A lysine on a loop of the Listeria monocytogenes transcriptional regulator MraZ is the most distinctive residue of the site considered here. It lies beside an isoleucine, on a largely basic surface that faces an antibody Fv.

The target sequence is: MFMGEYQHNIDIKGRLIVPAKFRELLGDNFVITRGLDKCLFAYPQEEWKKLEEKLQTLPLTKKDARSFTRFFFSGASECELDKQGRINIPSNLLQYADLEKETVIIGVSSRIEIWSKSEWDDVFNEAEESFADLAENMIGFDI

The starting Fv is: VH: QITLKESGPTLVKPTQTLTLTCTVSGFSLTDYDVHWIRQPPGKALEWLGVIIDNGKKDYNAAFMSRLTITKDNSKNQVVLTMNNMDPVDTATYYCARDDDDDYYFGYWGQGTLVTVSS VL: DIQMTQSPSSLSASVGDRVTITCKASQDIEQLLAWYQQKPGKAPKLLIYDSENRHTGVPDRFSGSGYGTDFTFTISSLQPEDIATYFCQQHYEFPTTFGQGTKLEIK

Predicted starting complex, target first:
């Protein structure tokens, strides 16, 4: 289970150190893709497989299902950790999440997310202000 | 045999511009990165900047306002230009190559001492 | 910038002694630390990278260890040719930074 928040910089070659705590769970080969916000999602192969199976059940006769599946899978790329624990992020994904140098890498249970520092600060500040309200609006959820 | 060699003036007056050339042999500048690192007498090494295989550059923020690194792949040369030299810039200047993008330096030039003095 | 602090700044030891030098990073750099030897008038020579990996051709008496912020460099049995200044370097991020060095002398 992925948990925590880490700050790292993308180097001049577009590489990002993956936090050491995330490397074992992520494995040597994993999938990175566009997030639902201005961020990237990264999944271990096992979690990616589960997600792939769920997405295959979407009705392809519906435009929204096709558009989501197309956008999500067309952005997906397999990644490997190098011997220093870094990943090379494809340029299209760097542009999508507006990643230049300062990043925040977070654990979100079954995946990690990679954010620009500026985007994360905005999202964090908004969530901090409304955290209790978010929980109250969730159906069948109780903390 | 992989070699790097720094060349240029050994004495510079305050406010002048320093230009040093690193001539490399045994590898291609299209495949490897070259760094400039200096060492003031009796002090720690200071990383100045890098020019990578595709020509992108990164500079130490402490020097970036007066520092330029360029290269000529066909001449096997990497050039350091540093404006507005001051006596505190007196140092031995090295060029060095990292190993496989890992940012530690297995190959160094012999270094050249640059003295900044009236 | 990540600051690297070495200890001691100098030390004197006899041939055959075990020598230990420490390096502390101002933030977590994992294992991304290198050690260099520099003899007077010469360029630095890479000895150790990634905290504990000896570079090609480096004798077994040189070793390194550490993770996070605290790192150790050891010469198991000091030889006369080991007179030099030793530096650590974090190779975790730019600007890469170096310790101030430890001058090692033979008694």
């Amino acid at each position: 289970m992925f948990m925590g928040e880490y700050q790292h910089n993308i180097d001049i070659k577009g590489r990002l150190i993956v936090p050491a705590k995330f490397r074992e769970l992520l494995g040597d080969n994993f999938v990175i893709t566009r997030g639902l916000d201005k961020c990237l999602f990264a999944y271990p192969q096992e979690e990616w497989k589960k997600l792939e199976e769920k997405l295959q059940t979407l009705p392809l006769t519906k435009k929204d299902a096709r558009s989501f599946t197309r956008f999500f899978f067309s952005g997906a790329s397999e990644c490997e950790l190098d011997k220093q624990g870094r990943i090379n992020i494809p340029s299209n994904l760097l542009q999508y999440a507006d990643l230049e140098k300062e990043t925040v890498i977070i654990g979100v249970s079954s995946r990690i997310e990679i954010w620009s520092k500026s985007e994360w600060d905005d999202v964090f500040n908004e969530a901090e202000e409304s955290f209790a309200d978010l929980a109250e609006n969730m159906i069948g959820f109780d903390i | 045999q992989i070699t790097l060699k720094e060349s240029g003036p050994t004495l510079v007056k305050p406010t002048q511009t320093l230009t040093l050339t690193c001539t490399v042999s045994g590898f291609s500048l299209t495949d490897y990165d070259v760094h400039w690192i200096r060492q003031p007498p009796g002090k720690a090494l200071e990383w100045l900047g890098v020019i990578i295989d595709n020509g992108k550059k990164d500079y130490n923020a402490a020097f970036m306002s007066r520092l330029t690194i360029t290269k000529d792949n066909s001449k096997n040369q990497v050039v350091l230009t540093m404006n507005n030299m001051d006596p505190v810039d007196t140092a031995t200047y090295y060029c060095a190559r990292d190993d496989d993008d890992d940012y530690y330096f297995g190959y160094w030039g012999q270094g050249t001492l640059v003295t900044v003095s009236s | 910038d990540i600051q690297m602090t070495q200890s001691p700044s100098s030390l004197s030891a006899s041939v055959g002694d075990r020598v230990t030098i420490t390096c502390k990073a101002s933030q977590d750099i994992e294992q991304l630390l290198a050690w260099y030897q520099q003899k007077p008038g010469k360029a630095p020579k890479l000895l150790i990278y990634d905290s504990e990996n000896r570079h090609t051709g480096v004798p077994d008496r040189f070793s390194g260890s550490g993770y996070g912020t605290d790192f150790t460099f050891t010469i198991s049995s000091l030889q006369p040719e080991d007179i030099a200044t030793y530096f650590c370097q974090q190779h975790y991020e730019f600007p890469t930074t170096f310790g101030q060095g430890t001058k090692l002398e033979i008694k």

All structures and effects reported here are computed predictions, not measurements. Numbering is sequential along each chain. Binder residues are labelled heavy or light, and unlabelled residues belong to the target.

Initially, that lysine, Lys13, forms salt bridges with heavy Asp33 and heavy Asp101, while Ile12 rests against heavy Ile52, heavy Lys56 and heavy Asp58 of CDR-H2. In CDR-H3, heavy Asp102 pairs with Lys83 and Arg86, and heavy Tyr103 hydrogen-bonds to Asp11 and Arg15. Light Glu30 pairs with Arg23, light Leu32 and light Asp50 meet Gln84, and light Tyr92 covers His8 and Ile17.

The mutant with methionine in place of heavy Val50, phenylalanine in place of heavy Ile52 and histidine in place of heavy Tyr103 is predicted to be a far weaker binder than the start. No reliable pose emerges. Larger side chains may crowd Ile12 and Lys13, though the histidine could also contribute.

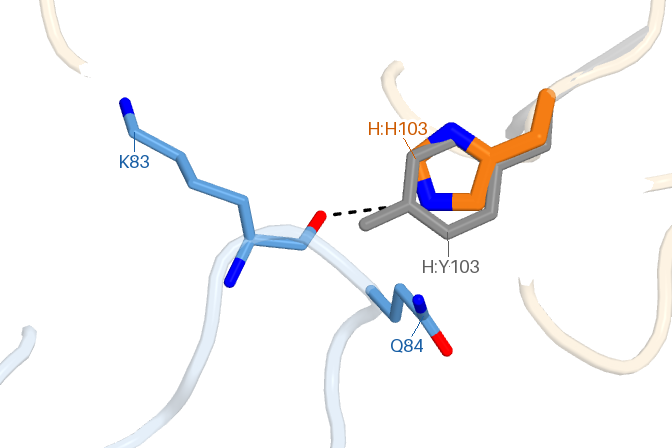
Histidine in place of heavy Tyr103, with the old binder laid onto the new pose, the old side chain gray, the new orange, and target Lys83 and Gln84 blue. Only one of the repeated predictions is pictured each time, with dashes for its possible hydrogen bonds; a bond that most other predictions lack is treated as absent in the text.

With glutamate in place of heavy Ile52, tyrosine in place of heavy Asp102 and arginine in place of heavy Tyr103, the binder may well bind far less avidly. Its placement is uncertain. The substitutions remove a hydrophobic partner of Ile12 and an acid serving Lys83 and Arg86, and add a positive charge that probably suits this surface poorly.

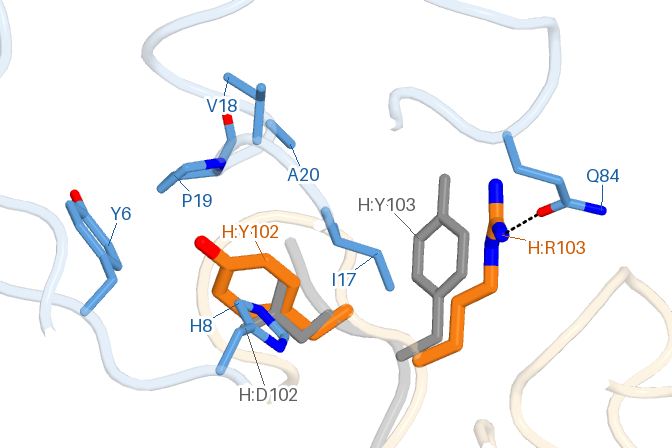
Tyrosine at heavy 102 and arginine at heavy 103, with the old binder laid onto the new pose, and target residues including His8, Ile17 and Gln84.

For alanine in place of heavy Asp58, phenylalanine in place of heavy Tyr103 and alanine in place of light Ser51, the predicted outcome is a large loss of affinity. Heavy Asp58 lies against Ile12 in the start, whereas light Ser51 has no stable contact. Lost packing or lost tyrosine hydrogen bonds could matter, but no dependable pose exists to distinguish them.

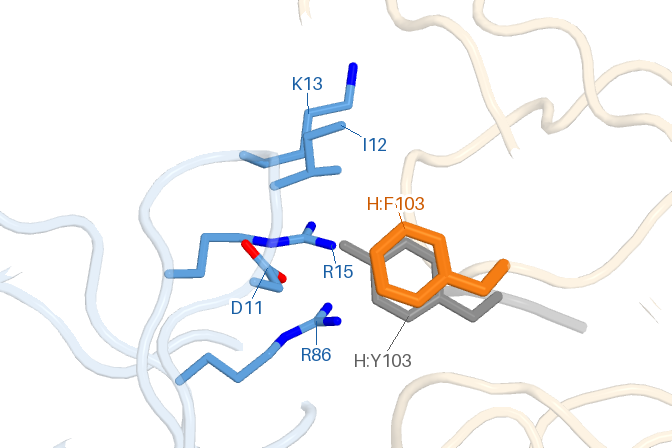
Phenylalanine in place of heavy Tyr103, with Asp11, Ile12, Lys13, Arg15 and Arg86.

The mutant with phenylalanine in place of heavy Tyr103 and lysine in place of light Gln31 is predicted to bind much like the running best, still the start. The ring stays against Asp11 without its hydrogen bonds, and the lysine grazes Gln84. Heavy Asp53 gains a salt bridge to Lys13 and heavy Asp58 one to target Lys101, while heavy Asp102 releases Lys83. The hydroxyl thus appears dispensable.

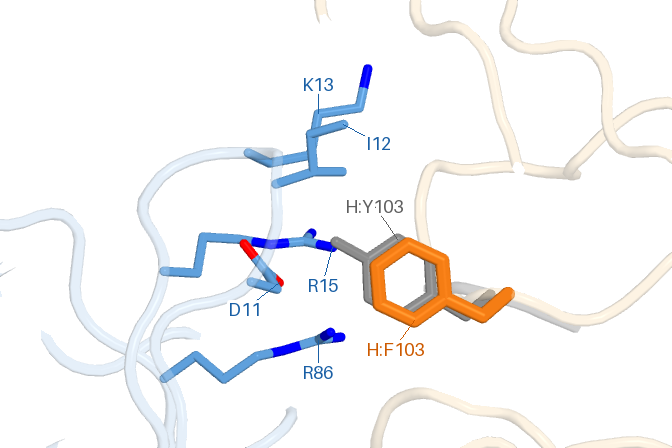
Phenylalanine at heavy 103, shown with Asp11, Ile12, Lys13, Arg15 and Arg86.

With serine in place of heavy Asp99 and glutamate in place of light Phe94, the binder is expected to bind about as before. Heavy position 99 stays out of steady contact, and the glutamate in CDR-L3 only brushes Ile12, like the phenylalanine. Neither is retained.

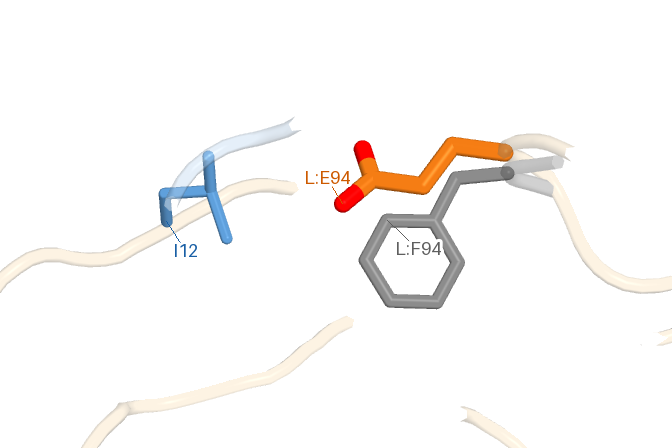
Glutamate in place of light Phe94, with Ile12.

For aspartate in place of light Glu93 together with glutamate in place of light Phe94, the prediction is a loss of affinity. The pose becomes uncertain. Since the glutamate is tolerated in the preceding mutant, suspicion falls on the aspartate or the pairing, although the marginal contact of light Glu93 with Asn9 explains little.

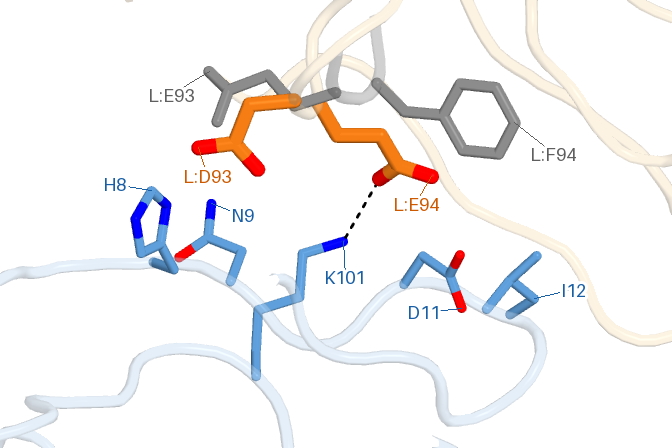
Aspartate at light 93 and glutamate at light 94, with His8, Asn9, Asp11 and Ile12.

The mutant with tryptophan in place of heavy Tyr32, phenylalanine in place of heavy Tyr103 and glutamate in place of light Phe94 is a stronger predicted binder and becomes the running best. The glutamate now lies against Asp11 and hydrogen-bonds to the Ile12 backbone. The phenylalanine meets Ile12, a suitable partner for a nonpolar ring, and heavy Asp53 pairs with Lys13. The tryptophan makes no lasting contact. The substitutions may cooperate, and none can be credited alone.

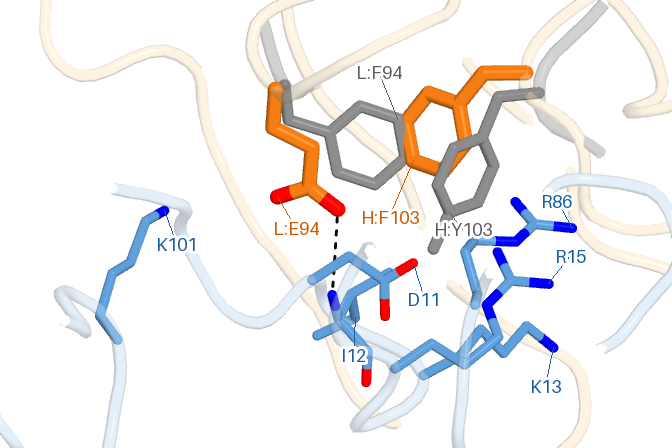
Phenylalanine at heavy 103 and glutamate at light 94, with Asp11, Ile12, Lys13 and Arg15.

With lysine in place of light Gln31 and methionine in place of light Leu32, the binder is predicted to bind more avidly, and both CDR-L1 substitutions are carried forward. Like their predecessors, the lysine skims Lys83 and Gln84 and the methionine rests on Gln84. Some packing on Gln84 and His8 is lost elsewhere, so the contacts do not explain the gain.

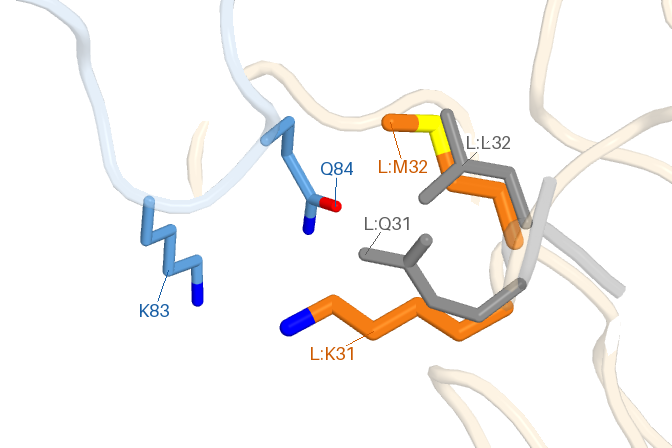
Lysine at light 31 and methionine at light 32, with Lys83 and Gln84.

For glutamate in place of heavy Asp31, alanine in place of light Ser51 and methionine in place of light Glu94, predicted affinity is essentially unchanged, and the running best stands. None of the new residues engages the target steadily. The bond to the Ile12 backbone disappears, perhaps offset by new contacts such as a hydrogen bond between heavy Asp102 and Gln84.

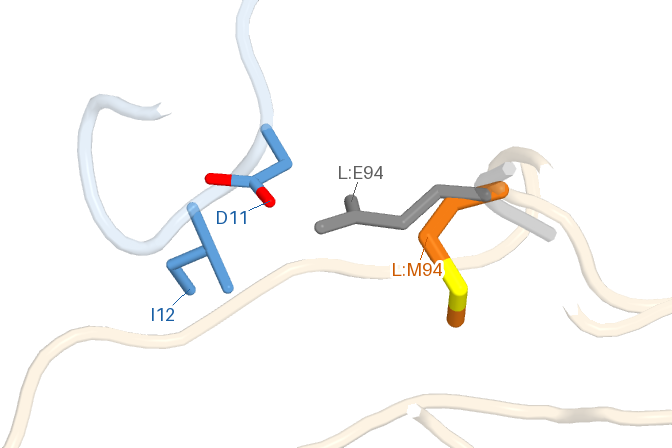
Methionine in place of light Glu94, with Asp11 and Ile12.

The mutant with tyrosine in place of heavy Trp32, methionine in place of light Glu94 and leucine in place of light Thr96 is about equal to the running best in computed binding, and is not kept. Only the methionine contacts the target, leaning on Ile12 without the hydrogen bond. Heavy Tyr104 gains a hydrogen bond to Lys83, while heavy Asp58 leaves Ile12.

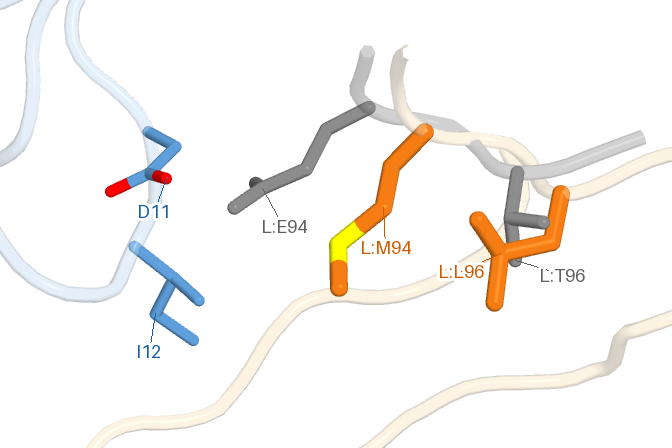
Methionine at light 94 and leucine at light 96, with Asp11 and Ile12.

With lysine in place of light Asn53 in CDR-L2 and leucine in place of light Thr96 in CDR-L3, the binder is expected to bind more avidly, and it becomes the running best. Neither position touches the target consistently, before or after. Heavy Phe103 gains packing against Asp11, which suggests an indirect effect on the neighbouring loops.

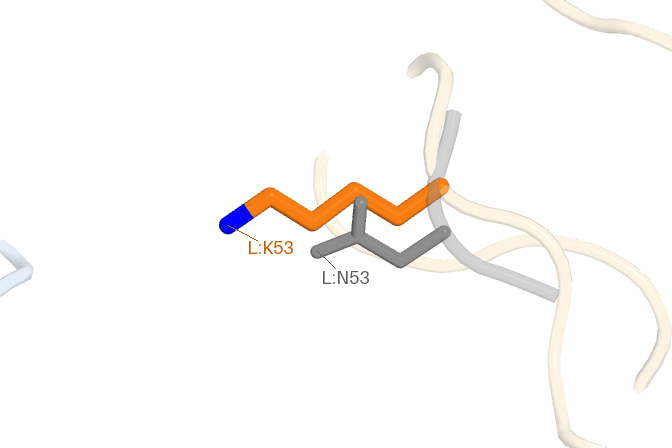
Lysine in place of light Asn53, with no target residue close enough to be drawn.

For glycine in place of heavy Asp100 and methionine in place of light Glu94, the predicted outcome is a loss of affinity. Glycine removes a salt bridge that heavy Asp100 makes with Lys83 in the running best, and may loosen CDR-H3, where heavy Phe103 leaves Ile12. Methionine keeps the Ile12 packing without the hydrogen bond and is tolerated in earlier mutants, making glycine the likelier cause.

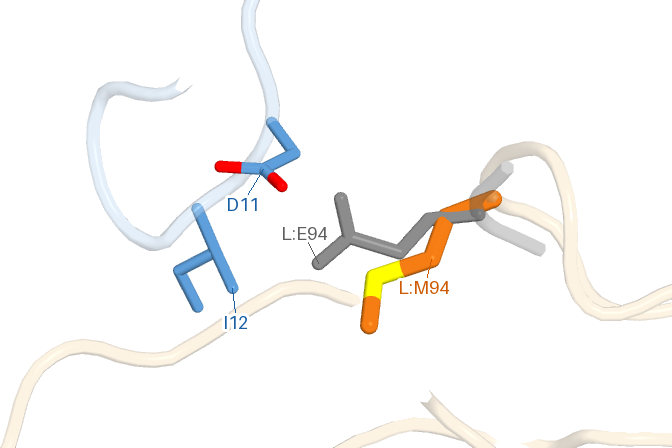
Methionine at light 94, shown with Asp11 and Ile12.

The mutant with glycine in place of heavy Asp100 and aspartate in place of light Glu93 is a weaker predicted binder than the running best. The shorter acid still only grazes Asn9, the heavy Asp100 bridge is again lost, and light Glu94 disengages from Ile12. New contacts to Lys83 from light Lys31 and light Asp50 apparently do not compensate. Either substitution could be responsible.

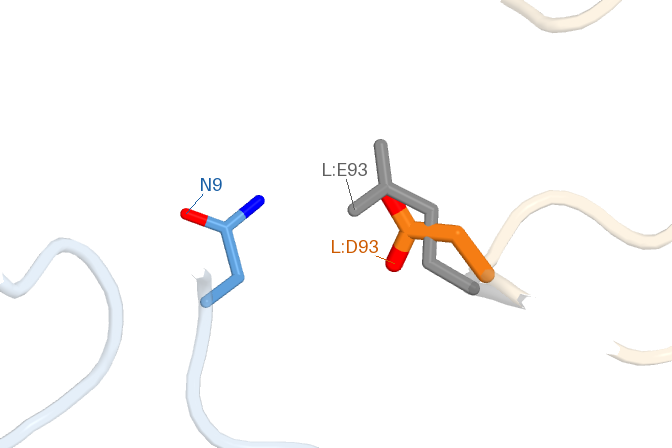
Aspartate in place of light Glu93, with Asn9.

With tyrosine in place of heavy Phe103, aspartate in place of light His91 and methionine in place of light Glu94, modelled binding is much as before, and the running best is unchanged. The restored hydroxyl bonds to Asp11 and Arg15, plausibly balancing the loss of the Ile12 backbone bond and the bridge from heavy Asp53 to Lys13. Light position 91 gives up only a faint contact with Gln84.

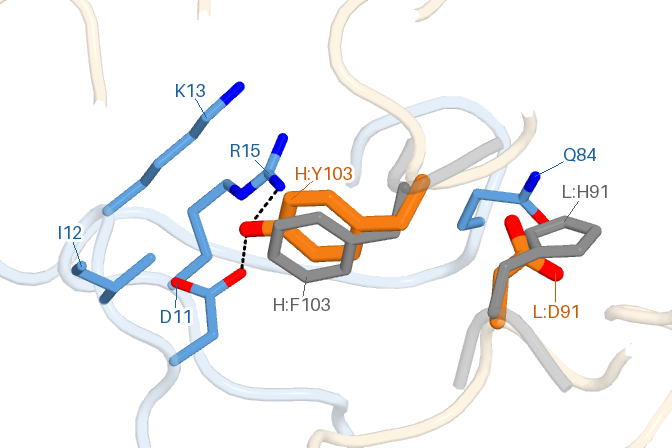
Tyrosine at heavy 103 and aspartate at light 91, with Asp11, Lys13, Arg15 and Gln84.

For phenylalanine in place of heavy Ile52, glutamine in place of heavy Asp53 and histidine in place of light Met32, the prediction is a large loss of affinity. Without a trustworthy pose, the possible causes remain unseparated: extra bulk beside Ile12, a lost charge partner for Lys13, and a polar ring replacing the methionine against Ile17 and Gln84.

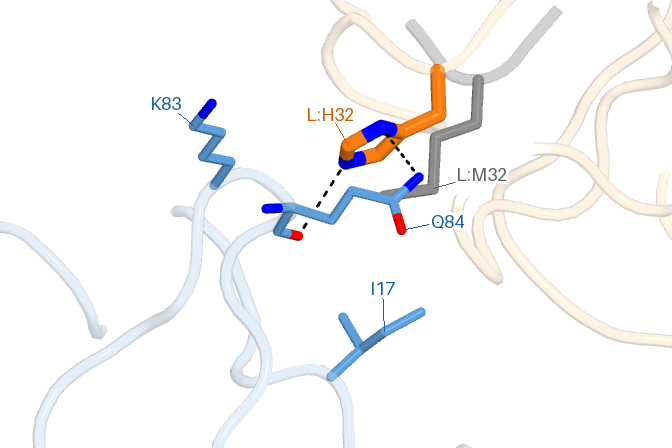
Histidine in place of light Met32, with Ile17, Lys83 and Gln84.

The best design overall carries heavy Trp32, heavy Phe103, light Lys31, light Met32, light Lys53, light Glu94 and light Leu96. It is predicted to bind far better than the start, with moderate confidence in the modelled interface.

Its sequence is: VH: QITLKESGPTLVKPTQTLTLTCTVSGFSLTDWDVHWIRQPPGKALEWLGVIIDNGKKDYNAAFMSRLTITKDNSKNQVVLTMNNMDPVDTATYYCARDDDDDFYFGYWGQGTLVTVSS VL: DIQMTQSPSSLSASVGDRVTITCKASQDIEKMLAWYQQKPGKAPKLLIYDSEKRHTGVPDRFSGSGYGTDFTFTISSLQPEDIATYFCQQHYEEPLTFGQGTKLEIK

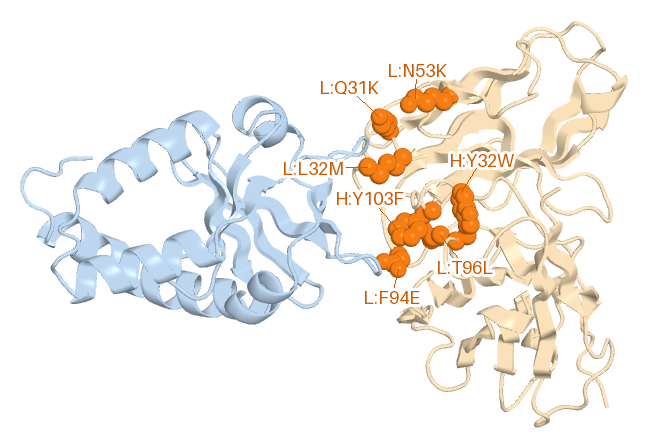
The final complex, with the target pale blue, the binder pale orange and side chains that differ from the start as orange spheres.

The predictions favor acidic side chains facing the target's basic ones: heavy Asp33, heavy Asp53 and heavy Asp101 around Lys13, heavy Asp100 at Lys83, heavy Asp102 at Lys83 and Arg86, and light Glu30 at Arg23. Packing is served by isoleucine at heavy 52, phenylalanine or tyrosine at heavy 103, a flexible nonpolar residue at light 32 and tyrosine at light 92. Glutamate at light 94 can reach the Ile12 backbone, although methionine is often tolerated. The changes to avoid, each seen only in combination, are aromatic or charged residues at heavy 52, histidine or arginine at heavy 103, histidine at light 32, aspartate at light 93, and removal of the heavy-chain aspartates that touch the target.